# A nanobody interface on a Selenomonadaceae GIY-YIG protein

The surface covered by the nanobody was a largely helical stretch near the C-terminus of its target, a GIY-YIG domain-containing protein from Selenomonadaceae. It ran from an alanine-rich patch, past a central histidine, to a cluster of charged side chains.

Target sequence: MNYAYLLACADDSLYAGWTNDLRRRLAAHNDGTGSKYTRARRPVKFVYAEAFSTKEEAQKREYEIKKMRRSERLSLVRAGERRADMAALLSHINTEDAEQRRILNDGKESHADGRRVQ

Starting nanobody: EVQLVESGGGVVQPGGSLRLSCAASGFTLSDNIMYWYRQAAGIERELIARISRRGRPAYVDSVKGRFTISRDNSENTMYLQMNSLRAEDTGLYYCAKLELGPGLTHISVIWGQGTLVTVSS

A model of the two together, with the target as the first chain:
């Protein structure tokens, strides 16, 4: 399954991307290997996703989302909150990533913000 | 078998409070990320809160500061304390857990039957 997604970044900006593995992609963004944009704006979390059968469809949708104004991206986020299964999946992935970040940072005696459901 | 039973709904005036309960059976509540959803008439269910396996709460903006999710692991029960209730909080409230297939390939939500909250003057 392939996804076009939005991340909420620490500066409240919205980053658009695509992936075939939501869990791995979020971990990459939060460990600083996902993109230069998100590395500087960690922590990040999923706030929207759409599923597609093909990579090409997800990439096309990512391109469309990248052209949207912020108000249009926020409208997607609000609409996505009403899709119960996707909202739960994104909350699950965000929560797992935050808990894993806390475990790693506790080993280094530091904390990442662990908030979820937004 | 996995079951979730919500209770504590009722009729309350604006500004009032209610405490909802979600009794879980067939699984250990603290081994799961647990969710509260609500559904107003004519719209889809909306995720409003979750509690992580480690007990960390999170909320959507519309309820943040007014609602508190918690759990009692010895009772295998989750709670939603709702304060400063508003007319737009009226709806059916569900607790939920995810059932996930291997590698996140299949996703379904296990629901309780819901408990009705009506906020009216």

All structures and binding outcomes described here were computed, and none was measured. Residues are numbered sequentially along each chain, not by an antibody scheme. Each candidate was made by mutating the best binder so far, called the parent, and its mutations were carried forward only where stated.

## The helical face and its charged end

V109K was a heavy loser for predicted binding. Binder Val109, in CDR3, had rested against target Asp85. A lysine might have paired with that acid, but the candidate could not be placed reliably, suggesting that a long, charged side chain fitted poorly there.

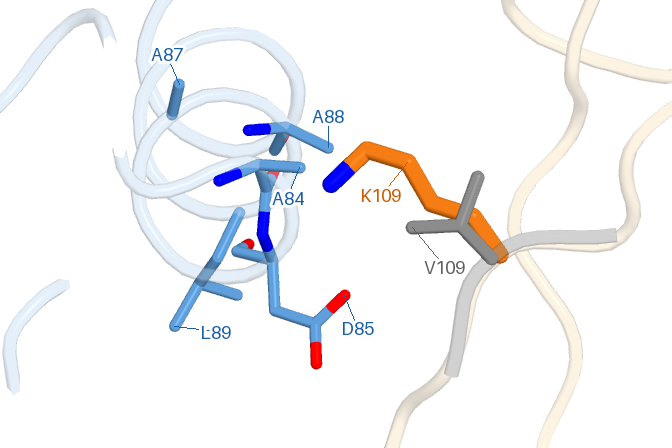
V109K laid onto the parent's pose near target Asp85, with the old side chain gray, the new one orange and target residues blue. Dashes in these pictures mark polar contacts in a single prediction; the text counts only contacts that most of the models share.

When R56T was modeled, the complex was destabilized. Binder Arg56, in CDR2, had lain against target Arg102 despite their like charges. Threonine removed that repulsion but gave no dependable pose, perhaps because its short, branched side chain could not replace the contact.

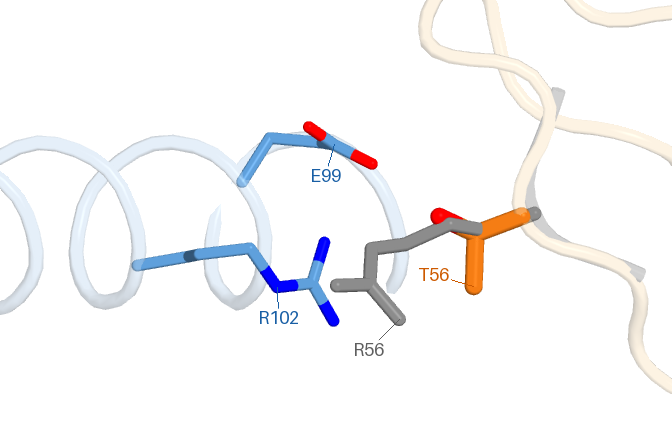
R56T beside target Glu99 and Arg102.

In this binder, L98Y sharply reduced predicted binding. Leu98 of CDR3 had contacted target Ala88 and His92, whereas the tyrosine candidate had no trustworthy placement. The ring was probably too bulky for this space.

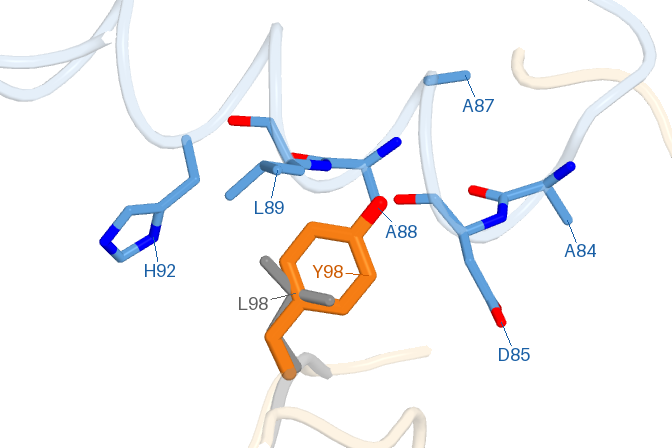
L98Y laid onto the parent's pose near target Ala88 and His92.

The binder bearing V109L was predicted to engage the target far more tightly than the parent, and it became the new parent. Valine had reached only target Asp85, while leucine also covered Ala84 and Ala88, and binder Tyr35 gained packing against that same Ala88. Alanines leave room on a helix surface, which the longer aliphatic side chain plausibly filled.

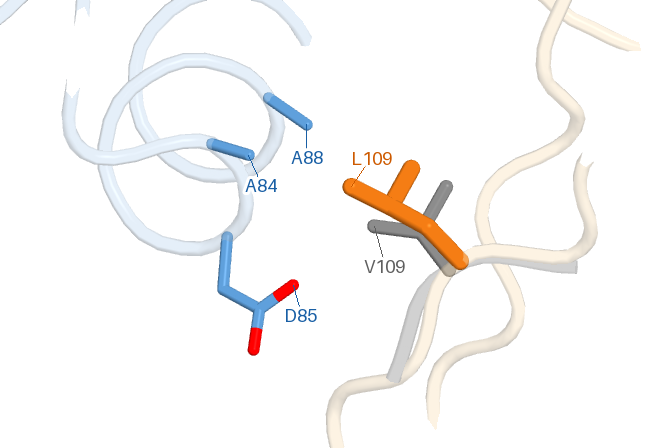
V109L with target Ala84, Asp85 and Ala88.

## The middle of the helix and its flanks

The candidate combining Y35L and L104E behaved as a severely compromised binder in the model. Binder Tyr35 had hydrogen-bonded to the backbone of target Ala88 and packed against Ala88 and Ser91; leucine kept only the Ala88 packing. Binder Leu104 had covered target Arg23, Leu89 and Ile93, but glutamate merely grazed Arg23. Either the missing hydroxyl or a charge beside a hydrophobic patch could have been responsible.

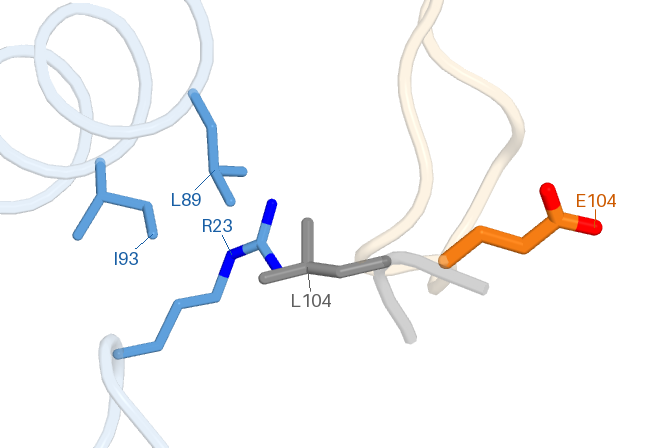
L104E near target Arg23, Leu89 and Ile93.

R50H counted as a loss for predicted binding. Binder Arg50 had both packed against target Thr95 and hydrogen-bonded to it. Histidine kept the bond, added another to target Ser91 and moved its packing there, while binder Tyr35 lost its Ser91 contact. The new bond apparently did not repay the rearranged packing.

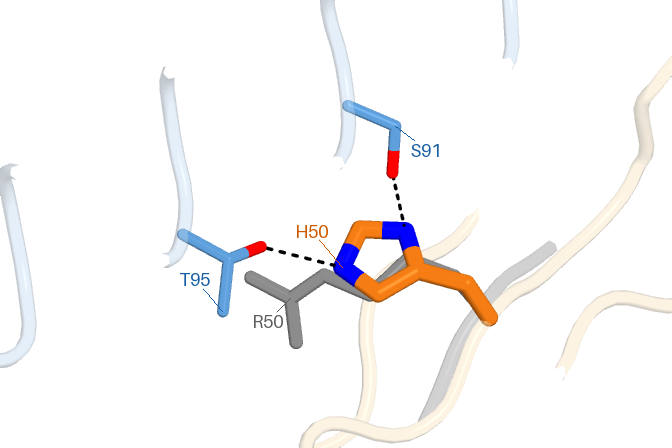
R50H with target Ser91 and Thr95.

When I33T and R53Q were modeled together, the complex was greatly destabilized. Binder Ile33 had sat against target His92 and Thr95, and binder Arg53 had only brushed target His92 and Glu99. Neither replacement held a steady contact. Loss of the isoleucine's nonpolar packing was a plausible cause, although the mutations were not separated.

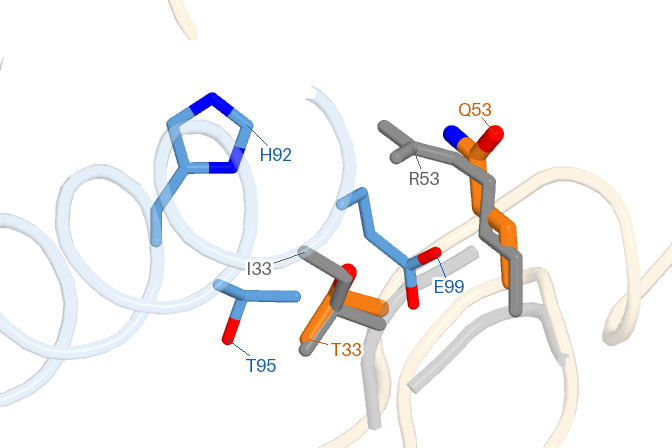
I33T and R53Q near target His92, Thr95 and Glu99.

Together, R56N and L104Y boosted predicted binding, and both were carried forward. Binder Asn56 replaced the like-charge contact with hydrogen bonds to target Glu99 and Arg102, as suits an amide that can both donate and accept. Binder Tyr104 covered target Arg23, Leu89 and Ile93, just as leucine had. Elsewhere, binder Arg53 gained a salt bridge to target Glu96 and binder Ile107 reached target Asp85, although binder Leu47 lost a backbone hydrogen bond to target Glu81. Neither mutation could be credited alone.

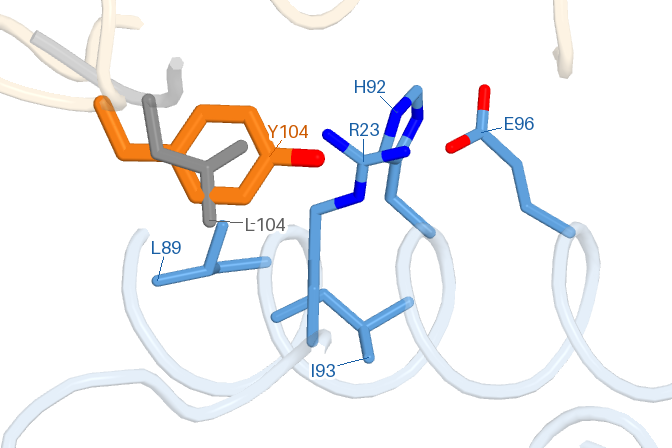
L104Y among target Arg23, Leu89, His92, Ile93 and Glu96.

## CDR3 and neighboring contacts

The binder bearing Y104L and L109V was predicted to engage the target less tightly than its new parent. Both mutations restored starting residues. Binder position 104 lost target Ile93, and position 109 lost target Ala84 and Ala88, so reduced hydrophobic coverage at either site could explain the decline.

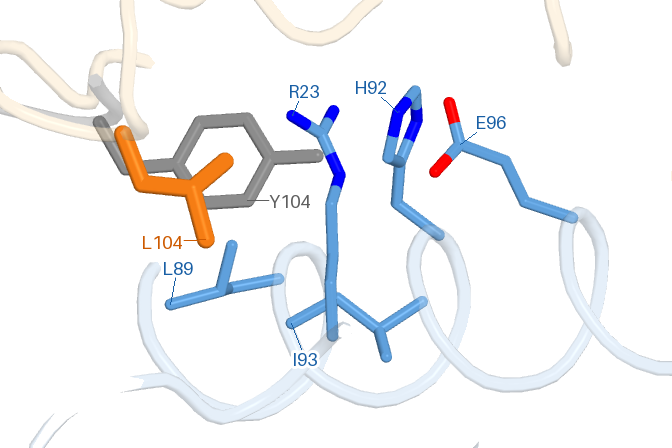
Y104L among target Arg23, Leu89, His92, Ile93 and Glu96.

The candidate with S52G and L100F behaved as a much poorer binder in the model. Glycine removed the hydrogen bond from binder Ser52 to target Glu99, and binder Asn56 also lost its bond to that glutamate, although binder Arg53 gained a backbone bond to it. Binder Phe100 contacted target His92 as leucine had. The disturbed polar network offered an explanation, but a cost from the larger ring could not be excluded.

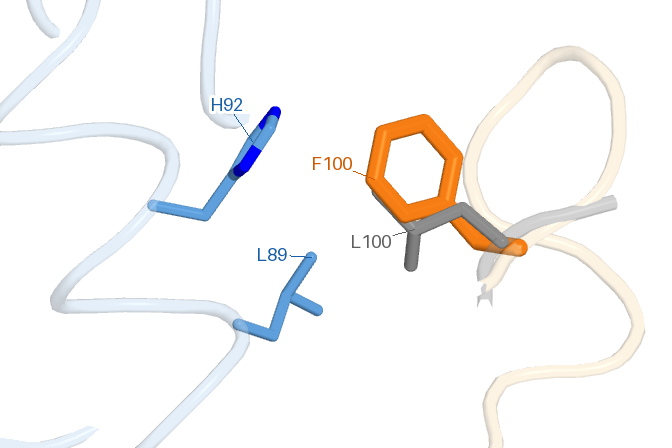
L100F with target Leu89 and His92.

S108R was neutral for predicted binding and was not retained. Neither serine nor arginine at this CDR3 position made a lasting contact with the target, which probably explained the indifference.

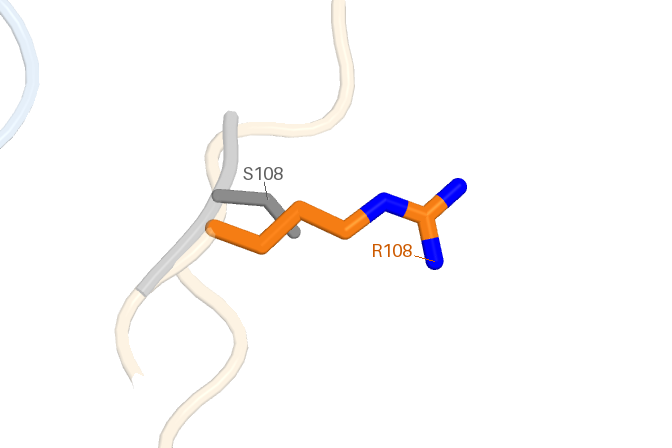
S108R, with no target residue near enough to be drawn.

When Y104V was modeled, the complex was destabilized. Binder Tyr104 had spanned target Arg23, Leu89 and Ile93, whereas valine reached only Leu89. Hydrophobic character alone seemed insufficient without the length to cross the patch.

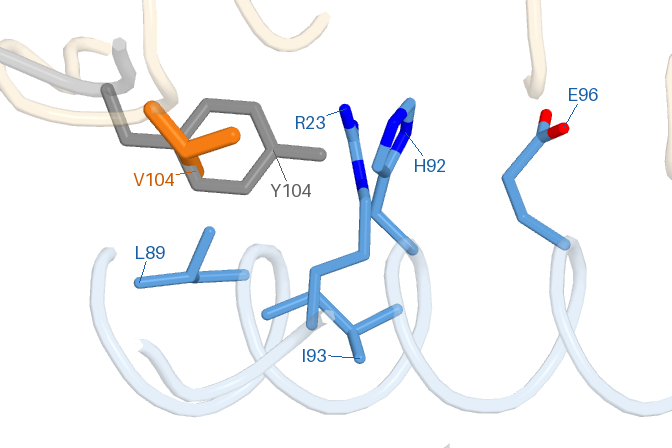
Y104V among target Arg23, Leu89, His92, Ile93 and Glu96.

## CDR1 and the central histidine

In this binder, Y35S greatly reduced predicted binding. The parent's Tyr35 had hydrogen-bonded to the backbone of target Ala88 and to His92, while packing against Ala88 and Ser91. With serine, no reliable pose emerged. A hydroxyl was apparently of little use without the ring that positioned it and supplied packing.

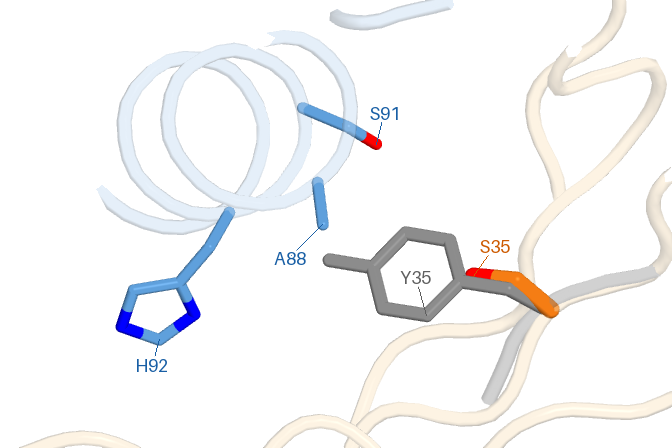
Y35S near target Ala88, Ser91 and His92.

The binder bearing I33V and Y59F was predicted to engage the target far less tightly than the parent. Binder Val33 lost target Thr95 and scarcely reached His92, while binder Phe59 lost the tyrosine's faint contact with the target's tail, Arg116 to Gln118. Binder Ile107 also left target Asp85. The result again suggested a need for isoleucine's full size at position 33, without isolating it.

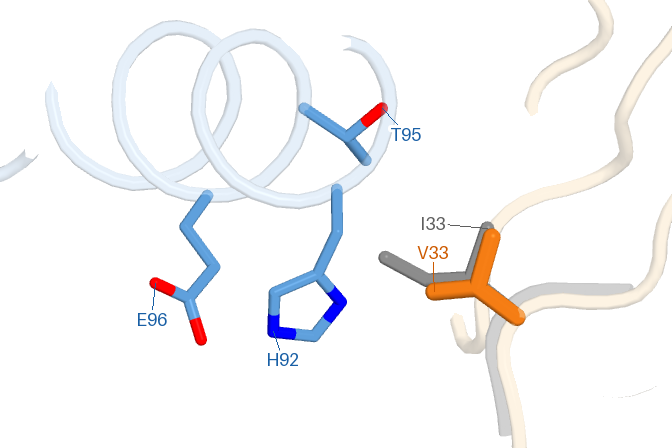
I33V near target His92, Thr95 and Glu96.

## The acidic patch, the tail and the adjoining helix

The candidate carrying R53H and Y59D behaved as a compromised binder in the model. Binder His53 lost the salt bridge to target Glu96, and binder Asp59 made no steady contact with the tail. Both changes made the binder less positive near an acidic region, which may have contributed.

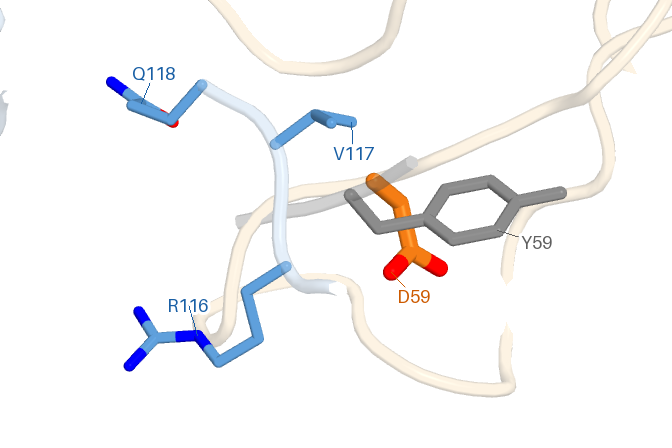
Y59D beside target Arg116, Val117 and Gln118.

The pair R54I and A58I was a major loss for predicted binding. Binder Arg54 had formed a salt bridge with target Glu99 and lain against Glu99 and Ile103, while binder Ala58 had touched target Val117. The candidate's placement was uncertain, so lost charge could not be distinguished from added bulk.

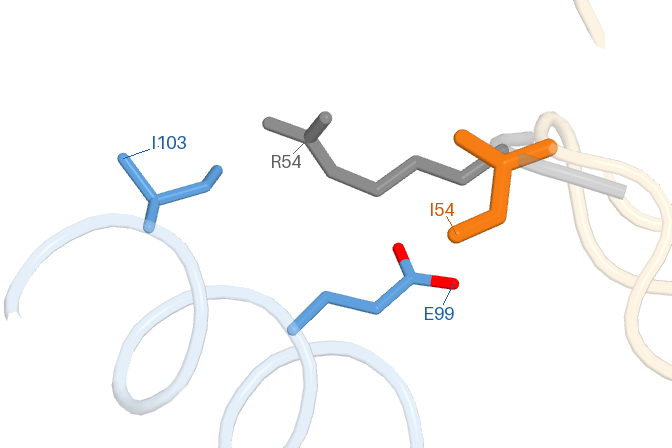
R54I near target Glu99 and Ile103.

When R53K and A58G were modeled, the stability of the complex was essentially unaffected, and the parent was kept. Binder Lys53 only skimmed target Glu96, and binder Gly58 lost target Val117. Neither original contact therefore appeared essential, and a positive charge near the glutamate may have sufficed.

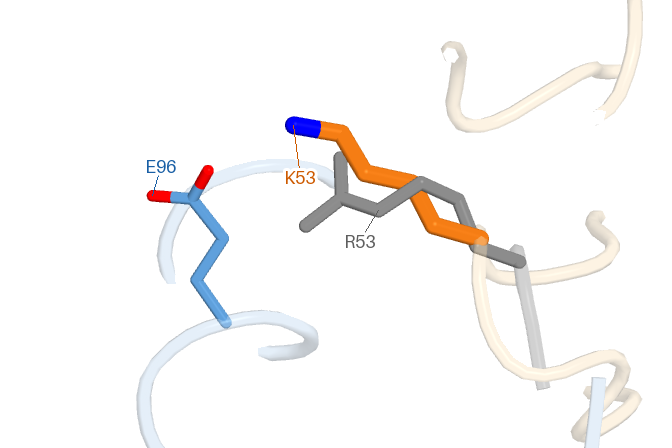
R53K beside target Glu96.

In this binder, L98S reduced predicted binding. Serine gave up the leucine's packing against target Ala88 and hardly met His92. Binder Tyr35 and Leu109 also lost contacts, and new ones between the framework and target Glu81 and Arg82 did not compensate. Given the earlier tyrosine result, the site seemed to favor a medium-sized nonpolar side chain.

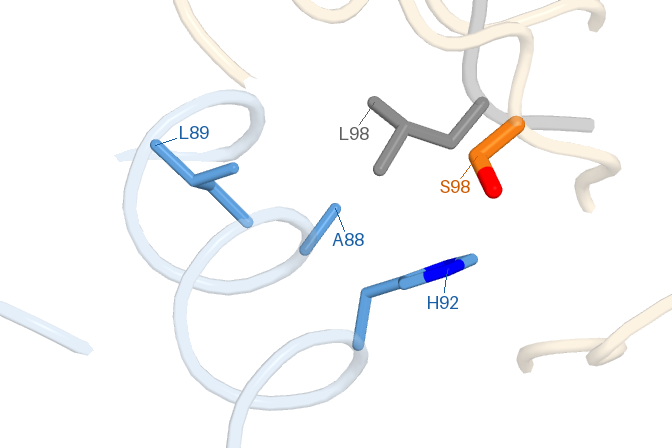
L98S with target Ala88, Leu89 and His92.

The binder bearing R53D was predicted to engage the target much less tightly than the parent. An acid replaced the arginine that had paired with target Glu96, and the model found no convincing pose. Charge repulsion was the likely cause, consistent with the tolerance of lysine there.

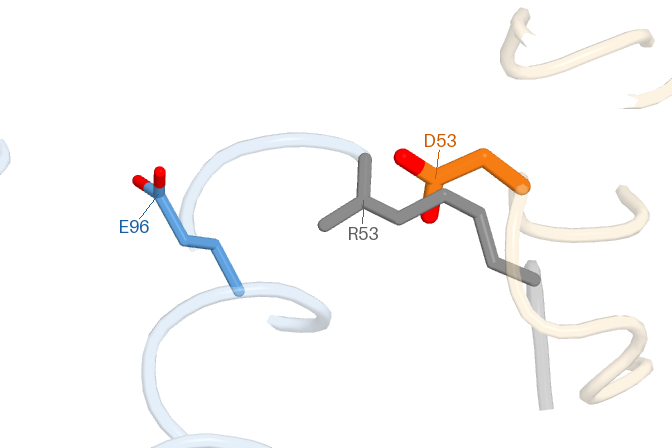
R53D beside target Glu96.

## The interface as a whole

The best design carried R56N, L104Y and V109L. It was predicted to bind far better than the starting nanobody, and its interface was modeled with confidence.

Final sequence: EVQLVESGGGVVQPGGSLRLSCAASGFTLSDNIMYWYRQAAGIERELIARISRRGNPAYVDSVKGRFTISRDNSENTMYLQMNSLRAEDTGLYYCAKLELGPGYTHISLIWGQGTLVTVSS

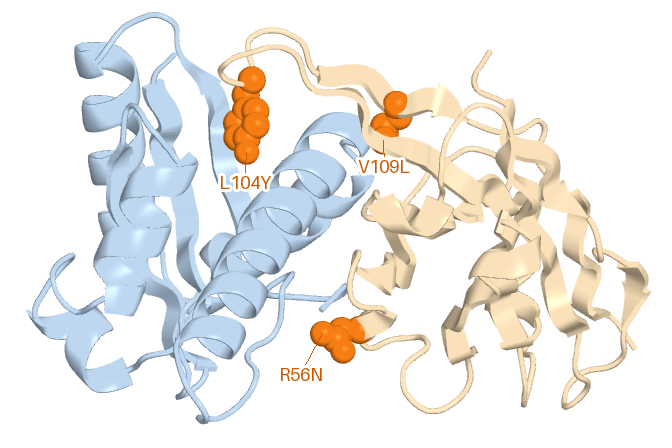
The final complex, with the target pale blue, the binder pale orange and the side chains changed by R56N, L104Y and V109L as orange spheres.

Along the helix, the predictions favored closely fitted packing: binder Leu109 over target Ala84 and Ala88, binder Leu98 against target Ala88 and His92, and a large, uncharged residue such as Tyr104 across target Arg23, Leu89 and Ile93. At the center they favored binder Tyr35 for packing and hydrogen bonding, and binder Arg50 against target Thr95. Binder Ile33 also seemed important, although it was changed only alongside other residues.

At the charged end, they favored a positive residue at binder position 53, facing target Glu96. Paired mutations gave more tentative support to binder Ser52, Arg54 and Asn56 as polar partners for target Glu99, with the asparagine also bonding to target Arg102. The predictions disfavored shortening the binder's packing residues, a bulky ring at position 98, lysine at 109, threonine at 56 and an acid at 53.